An exposed protein surface that mixes greasy side chains, positive charges and free backbone groups poses a chemical problem: a binder must cover the nonpolar parts while compensating the polar ones for the water they lose. Our example is TsaE, a tRNA threonylcarbamoyladenosine biosynthesis protein from the bacterial candidate phyla, paired with a helical minibinder of 80 residues. Every structure and change in binding described here is computed, and none is measured.

Target: MTRKIISKNSKATQKLATQLAKNLLKAKTYELKSRIMGLTGDLGAGKTTFVQGFLRALGIKGRITSPTFLIFKPYKIKVRGLKFEFQGSTVYHVDCYRLHKPSNITKLGFKKILKNPENIILIEWAEKIKKILPKNTIWIKFFHGKKENERVIEIK

Starting binder: MEEIKKLAKEFFDKMEELLKKHFEEYKKIAKKRGDEEAASMVFEEMYKNMRENAVQQIVIAAENGEDLSEVFKVLLENLR

Backbone model:
Amino acid sequence: MTRKIISKNSKATQKLATQLAKNLLKAKTYELKSRIMGLTGDLGAGKTTFVQGFLRALGIKGRITSPTFLIFKPYKIKVRGLKFEFQGSTVYHVDCYRLHKPSNITKLGFKKILKNPENIILIEWAEKIKKILPKNTIWIKFFHGKKENERVIEIK
Amino acid sequence: MEEIKKLAKEFFDKMEELLKKHFEEYKKIAKKRGDEEAASMVFEEMYKNMRENAVQQIVIAAENGEDLSEVFKVLLENLR
Repeated sequence: MTRKIISKNSKATQKLATQLAKNLLKAKTYELKSRIMGLTGDLGAGKTTFVQGFLRALGIKGRITSPTFLIFKPYKIKVRGLKFEFQGSTVYHVDCYRLHKPSNITKLGFKKILKNPENIILIEWAEKIKKILPKNTIWIKFFHGKKENERVIEIK
Repeated sequence: MEEIKKLAKEFFDKMEELLKKHFEEYKKIAKKRGDEEAASMVFEEMYKNMRENAVQQIVIAAENGEDLSEVFKVLLENLR
């Protein structure tokens, strides 16, 4: 089922991401069917802004930027009051923008990262590796809206 | 082992080169705002963080049994 949200500005995009992260954390481990989010859309469409809001909700502090040259970056989840099963879990911020071919990310060990059900994975430019992603991957598409700061966000 | 050491050196040298190039662009912005000293602190933090992330990524690949030669070749390819 596709959800379509109109985001008025970057704060609204971050708030949406925060809400999605909190909903993920509330789900019991056996109820989590997908922790993998594929983010698609043009440059400046809001993908990194979304990741910033999502990671902050998971307790990640400091400057959050796309991993760019290094393809992915791991973060430890730290949320006050979080159940033991999420405490110490890893979230990966992945950026496939510079990825020359999908096999390159597998040479970095990404298949094992994907198979670990304890990992949360946010993938910018995820269409570049669609072939290796599970079918239950959550796809989030970002489009520019009618106004300069407006974005249209579709979640499948 | 010699191939891996050569690739690692090449990778970290190239990464440092790219960060210095990006820092020069950032310095121009900071000069406009009068924050040149703060800009230097941001660059040092960015460099340290990116180097630490690279090491973490290499360690993860090694722990997962990946071929480190191939890991460095992919990382080098991605810097271009």

Each variant is made from the best design so far, the parent, and compared with it. Substitutions are always in the binder, and target residues are labelled as such.

We begin with Glu77Asp in helix 4, where the glutamate lies against target His100 and hydrogen-bonds to it and to target Asn104. The takeaway is that predicted binding holds steady. Aspartate bonds to both partners, so a shorter carboxylate apparently serves as well. The parent stays.

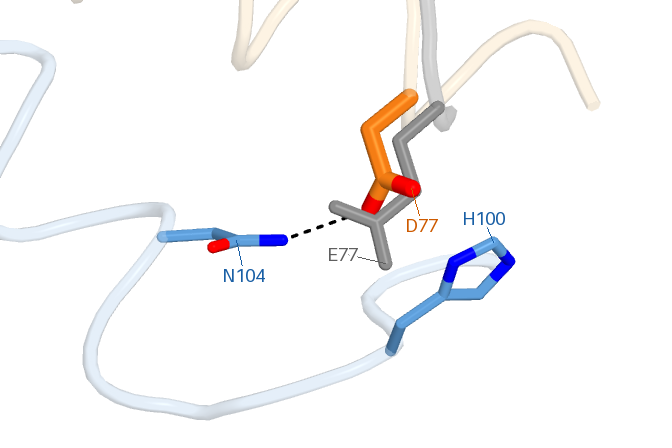
Glu77Asp beside target His100 and Asn104, with the old side chain gray, the new one orange and target residues blue. These views use one predicted model apiece and draw its polar contacts as dashes; the text follows the consensus of the predictions, so the two can differ.

Next comes Gln57Tyr/Ala61Gly in helix 3. Gln57 hydrogen-bonds to the backbone of target Leu70 and Phe72, while Ala61 grazes target Leu108. With this pair present, the binder's hold is predicted to loosen. No reliable bound arrangement emerges. Tyrosine cannot reproduce the amide's bonding geometry and glycine tends to destabilize helices, so either could be responsible.

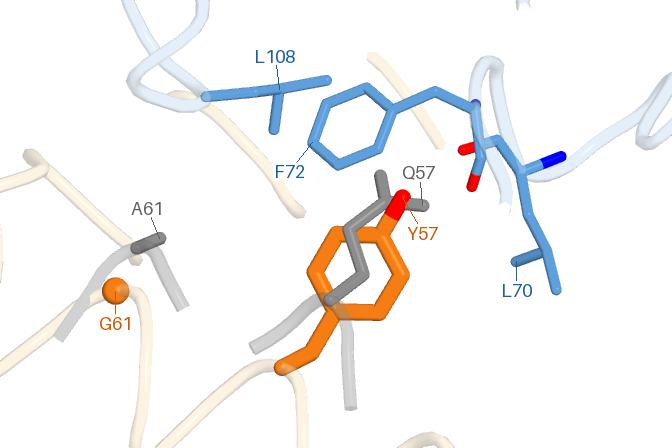
Gln57Tyr/Ala61Gly laid onto the parent's pose, with target Leu70, Phe72 and Leu108.

Glu66Ser/Leu79Arg alters a loop residue touching target Gly109 and a helix 4 residue resting on target Phe69. Once it is made, the binder is expected to grip more loosely than the parent. Its placement is uncertain, but removing an acid and adding a base plausibly suits this lysine- and arginine-rich surface poorly.

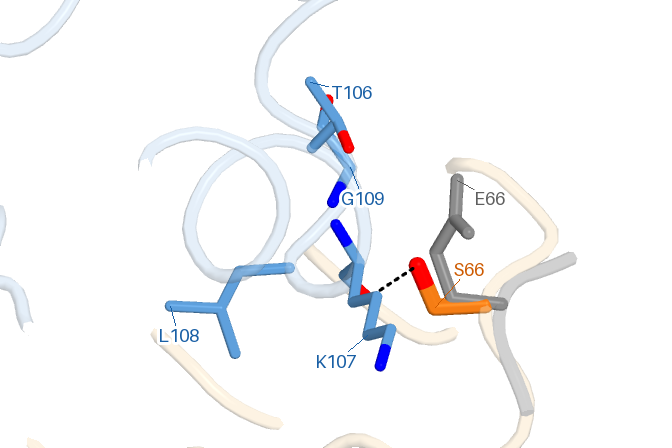
Glu66Ser near target Lys107, Leu108 and Gly109.

In Ala61Asp/Asn64Arg, both in helix 3, the alanine lies at the edge of target Leu108 and the asparagine meets target Lys112. My guess, from the prediction, is that binding weakens. There is no trustworthy complex to inspect, though a carboxylate beside leucine and an arginine beside lysine could each be costly.

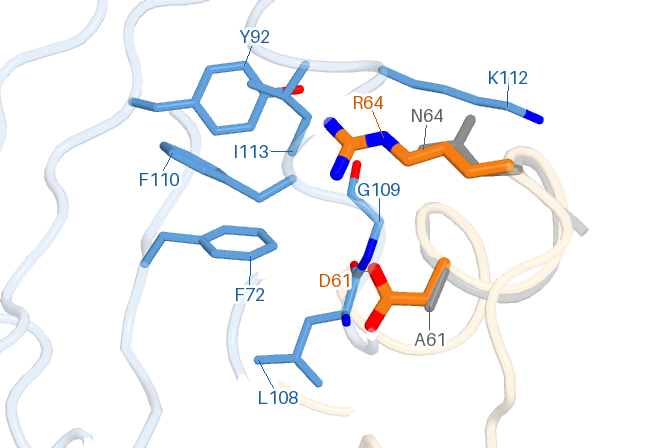
Ala61Asp/Asn64Arg laid onto the parent's pose, near target Leu108 and Lys112.

Leu75Phe/Leu79Trp replaces helix 4 leucines that touch target Leu108 and Phe69, respectively. In silico, this should raise affinity greatly. Phe75 spans target Leu70 and Leu108, while Trp79 lies against Leu70 and hydrogen-bonds to the backbone of Phe69. Binder Met15 also reaches that Leu70, and Glu66 forms a salt bridge with target Lys112. The rings probably bury the hydrophobic patch more fully, though we cannot divide the credit. This variant becomes the parent.

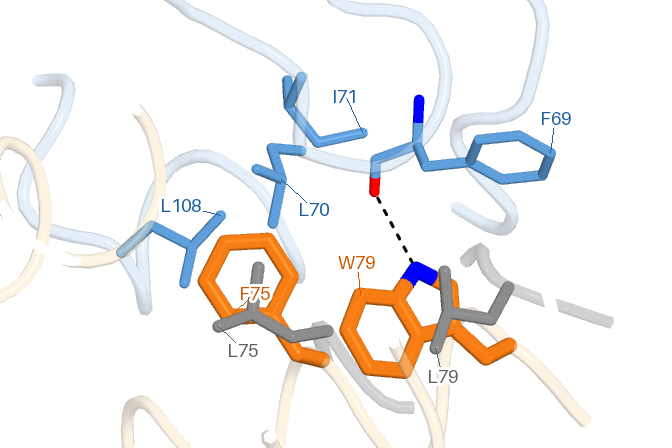
Leu75Phe/Leu79Trp with target Phe69, Leu70, Ile71 and Leu108.

Met41Trp changes a loop residue with no persistent target contact. The computed verdict is that binding deteriorates sharply. The variant finds no dependable placement, and the contacts do not explain why.

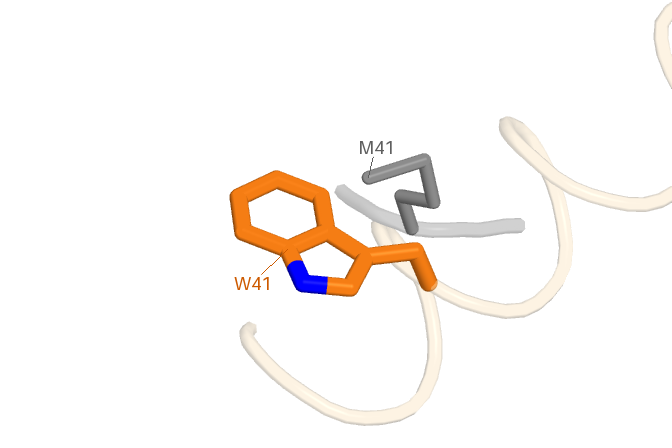
Met41Trp, with no target residue near enough to draw.

Consider Tyr26Phe/Gln56Ala. Tyr26, in helix 1, has no lasting target partner, and Gln56, in helix 3, rests against target Pro74. With both substitutions, the modelled hold loosens greatly. Phe26 remains unengaged and Ala56 still touches the proline, but Met15 leaves target Leu70 and Glu45 loses a salt bridge to target Arg63. The cost seems indirect.

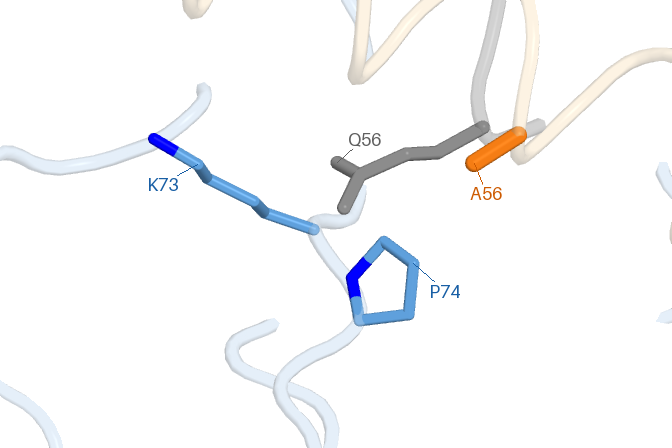
Gln56Ala beside target Lys73 and Pro74.

Gln56Phe/Phe75Met changes the same Pro74 contact together with the ring spanning target Leu70 and Leu108. The binder is then predicted to grip far more loosely than the parent. No convincing complex results. Flexible methionine may fill the ring's space poorly, or the new bulk at 56 may interfere.

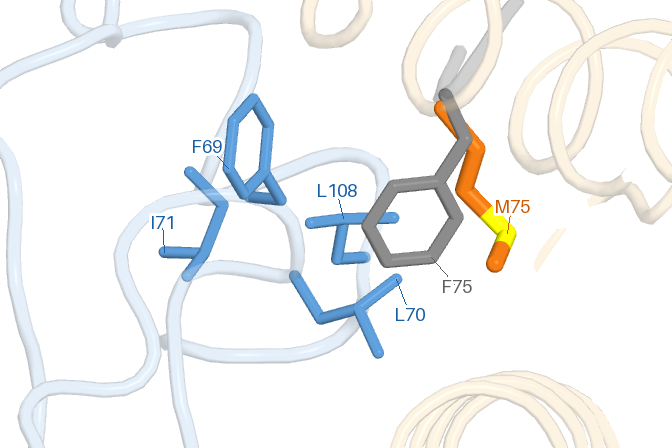
Phe75Met with target Phe69, Leu70, Ile71 and Leu108.

Gln57Trp/Val74Tyr replaces the backbone-bonding glutamine and a helix 4 valine nestled among target Asn104, Lys107 and Leu108. My reading of the calculation is that binding weakens severely. The binder has no well-defined position, perhaps because large rings crowd these sites. As with Tyr57, the amide is also gone.

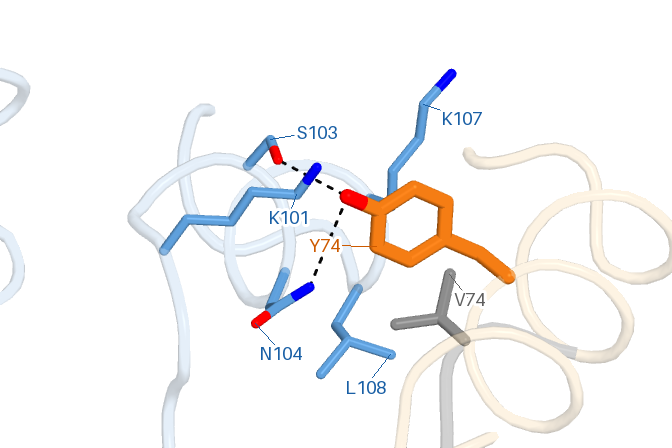
Val74Tyr near target Asn104, Lys107 and Leu108.

Phe11Trp enlarges a helix 1 ring that contacts target Leu70. Computationally, this should lower affinity substantially. The bound arrangement becomes uncertain. Since the substitution comes alone, we can infer that tryptophan suits this position poorly, possibly because the space around the leucine is already filled.

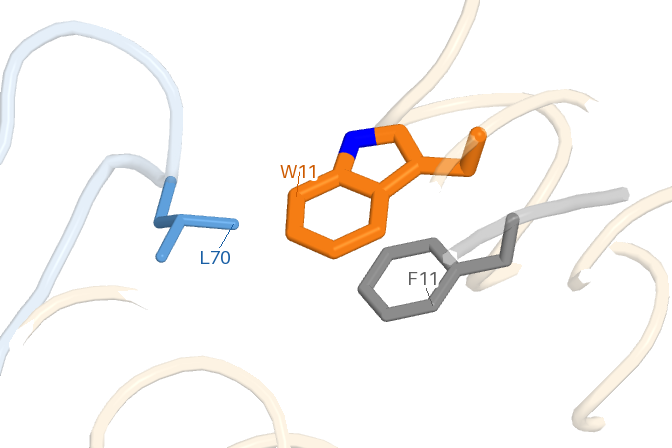
Phe11Trp beside target Leu70.

Ala30Gln lengthens a helix 1 residue that makes no regular target contact. The takeaway here is that predicted binding improves markedly. Gln30 only brushes target Ser66 and Thr68, but Tyr26 now meets target Phe69, and Lys32 and Arg33 reach target Leu43. His22 loosens from that Phe69, and Met50 leaves target Leu70. Glutamine probably helps seat the end of helix 1, contributing mainly through its neighbors. It is carried forward in the new parent.

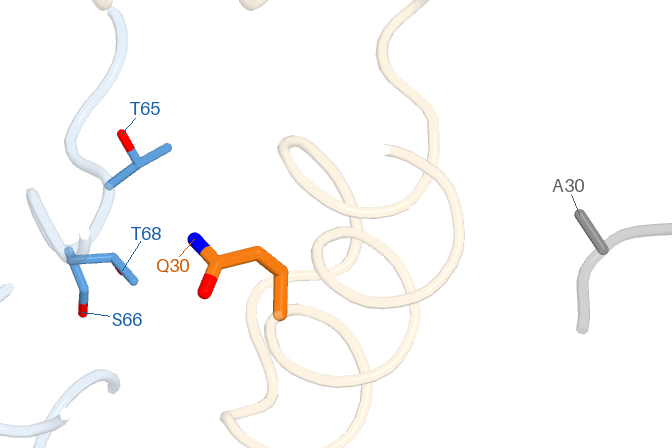
Ala30Gln near target Thr65, Ser66 and Thr68, with the old binder laid onto the new pose.

Now take Met41Trp/Trp79Ile. In this parent Met41 touches target Arg63, and Trp79 retains its bond to the target Phe69 backbone. With these substitutions in place, the hold is expected to slacken considerably. The binder shifts, Trp41 has no stable partner, and Ile79 touches Phe69 without hydrogen bonding. Losing the indole may matter, but Met41Trp was already unfavorable alone in the previous parent.

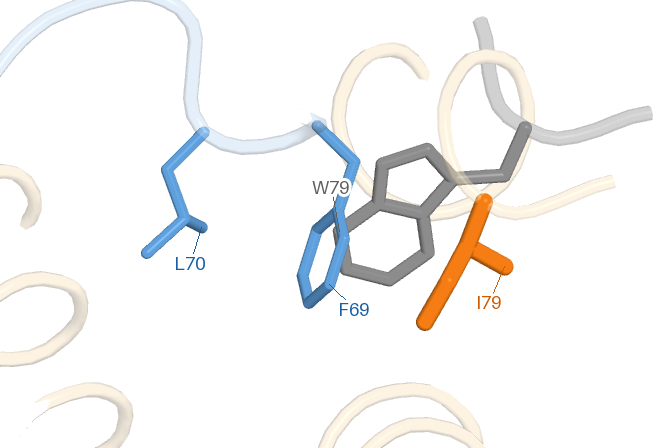
Trp79Ile with target Phe69 and Leu70.

Tyr26Arg exchanges the ring now lying against target Phe69 for a positive side chain. Once it is made, the modelled grip is much looser than the parent's. Arg26 finds no lasting partner, Lys32 leaves target Leu43, and Arg33 loses a hydrogen bond to target Thr68. The tyrosine appears to help hold this stretch of helix in place.

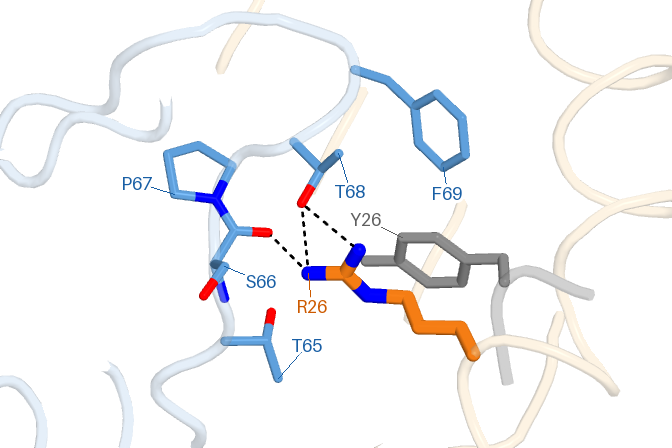
Tyr26Arg near target Ser66, Pro67, Thr68 and Phe69.

His22Lys/Gln56Ala alters a helix 1 histidine skimming target Phe69 and the glutamine on target Pro74. Going by the prediction, I expect much weaker binding. Ala56 keeps its contact, but Lys22 sits close to target Arg98, and Tyr26, Lys32 and Arg33 lose contacts. Charge repulsion is plausible, although Gln56Ala also appeared in an earlier unfavorable pair.

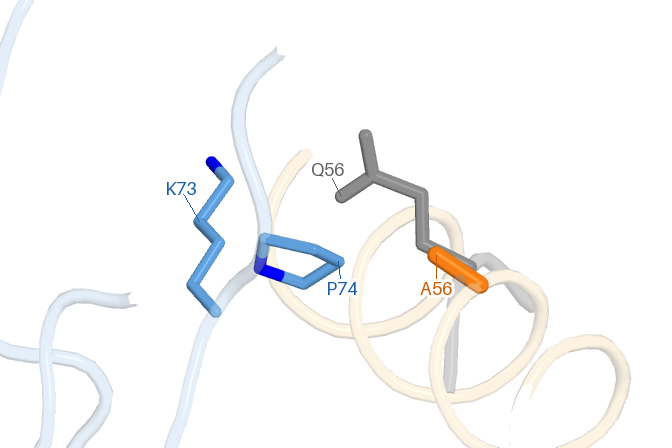
Gln56Ala with target Lys73 and Pro74.

Tyr26Phe/Asn78Val removes the hydroxyl from the ring on target Phe69, along with a helix 4 amide bonded to target Asn104 and the backbone of Arg98 and His100. In silico, affinity should fall steeply. Phe26 disengages, and Val78 touches Arg98 and Asn104 without hydrogen bonding. Stranded polar groups are a likely cost, but the disengaged ring suggests that the hydroxyl may matter too.

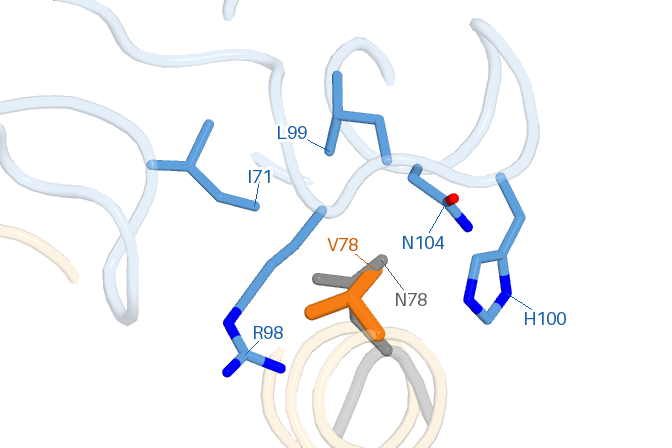
Asn78Val near target Arg98, His100 and Asn104.

Glu37Asp shortens a helix 2 acid that forms a salt bridge with target Arg63. The computed result is that binding deteriorates. Asp37 makes no steady contact, presumably because it falls short of the arginine. Compare position 77, where the same shortening preserved the partners.

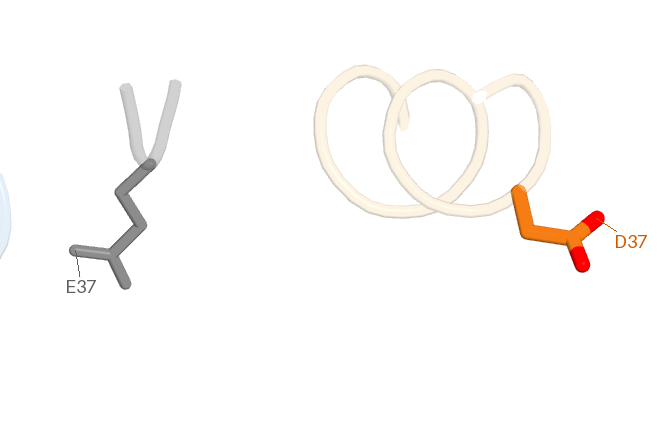
Glu37Asp with the old binder laid onto the new pose and no target residue near enough to draw.

Asp35Asn/Trp79Leu changes a loop aspartate hydrogen-bonded to target Gln52 and the tryptophan bonded to the target Phe69 backbone. Provided both are present, the predicted hold loosens greatly. The binder moves, Asn35 loses its partner, and Leu79 merely touches Phe69. The resemblance to Ile79 suggests that the indole helps position the binder, though neither variant isolates it.

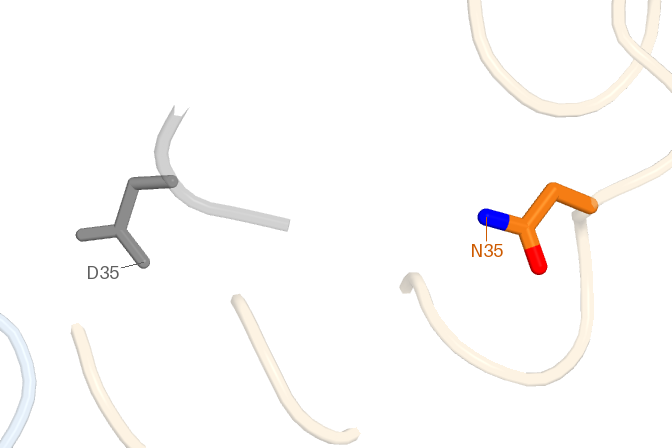
Asp35Asn with the old binder laid onto the new pose and no target residue close enough to show.

Met41Phe/Glu66Lys replaces the methionine on target Arg63 and the glutamate paired with target Lys112. The binder is then expected to grip much less tightly than the parent. Phe41 scarcely reaches the arginine, and Lys66 only grazes target Lys107, Leu108 and Gly109. Charge reversal removes the salt bridge and probably adds repulsion, while the ring at 41 may carry its own cost.

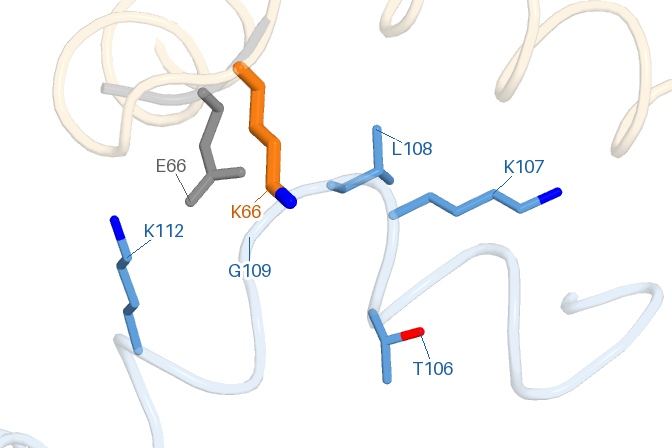
Glu66Lys near target Lys107, Leu108, Gly109 and Lys112.

Gln56Asp/Val71Tyr changes the glutamine on target Pro74 and a helix 4 valine on target Leu108. My inference from the model is that binding weakens. Both new residues keep those partners, while Ile60 loses touch with target Tyr92. The contacts offer little explanation beyond that.

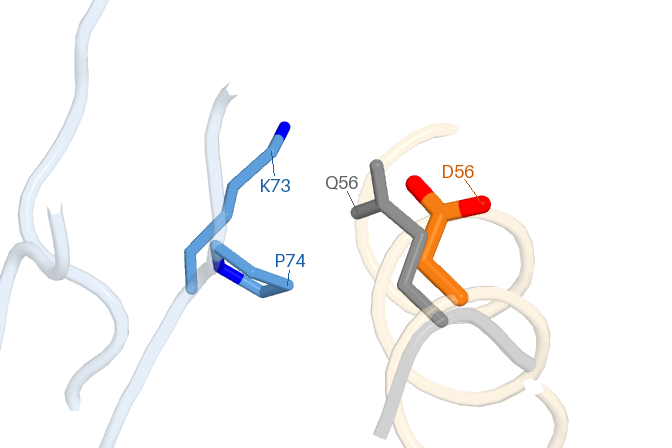
Gln56Asp beside target Lys73 and Pro74.

The best design overall is Ala30Gln/Leu75Phe/Leu79Trp, which has a confidently modelled interface and is predicted to bind far better than the starting binder.

Final binder: MEEIKKLAKEFFDKMEELLKKHFEEYKKIQKKRGDEEAASMVFEEMYKNMRENAVQQIVIAAENGEDLSEVFKVFLENWR

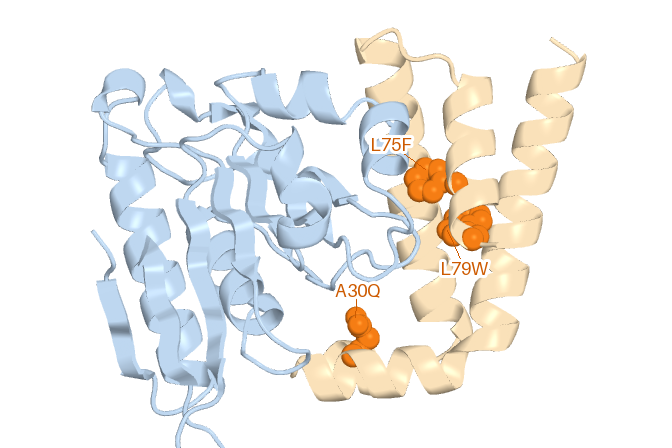
The final complex, with the target pale blue, the binder pale orange and the side chains that differ from the start as orange spheres.

What does this target want? The predictions favor a hydrophobic center over target Phe69, Leu70 and Leu108. The binder supplies it with aromatic Phe11, Tyr26, Phe75 and Trp79, supported by aliphatic Met15, Leu18, Met50, Val71 and Val74. Polar groups accompany this packing: the Trp79 indole and the Gln57 and Asn78 amides bond to target backbone, although their individual contributions are not isolated.

At the rim, the predictions favor acids long enough to reach the target's bases, with binder Glu37 and Glu45 meeting target Arg63 and binder Glu66 meeting target Lys112. Binder position 77 accepts either acid in the starting design. Glutamine is preferred to alanine at 30, apparently helping helix 1 reach target Leu43.

The clearest things to avoid are tryptophan at binder positions 11 and 41, arginine at 26 and aspartate at 37, each unfavorable alone. Paired substitutions also argue, less firmly, against positive charge at 22, 64, 66 or 79, large rings at 57, 71 or 74, and replacing Gln56.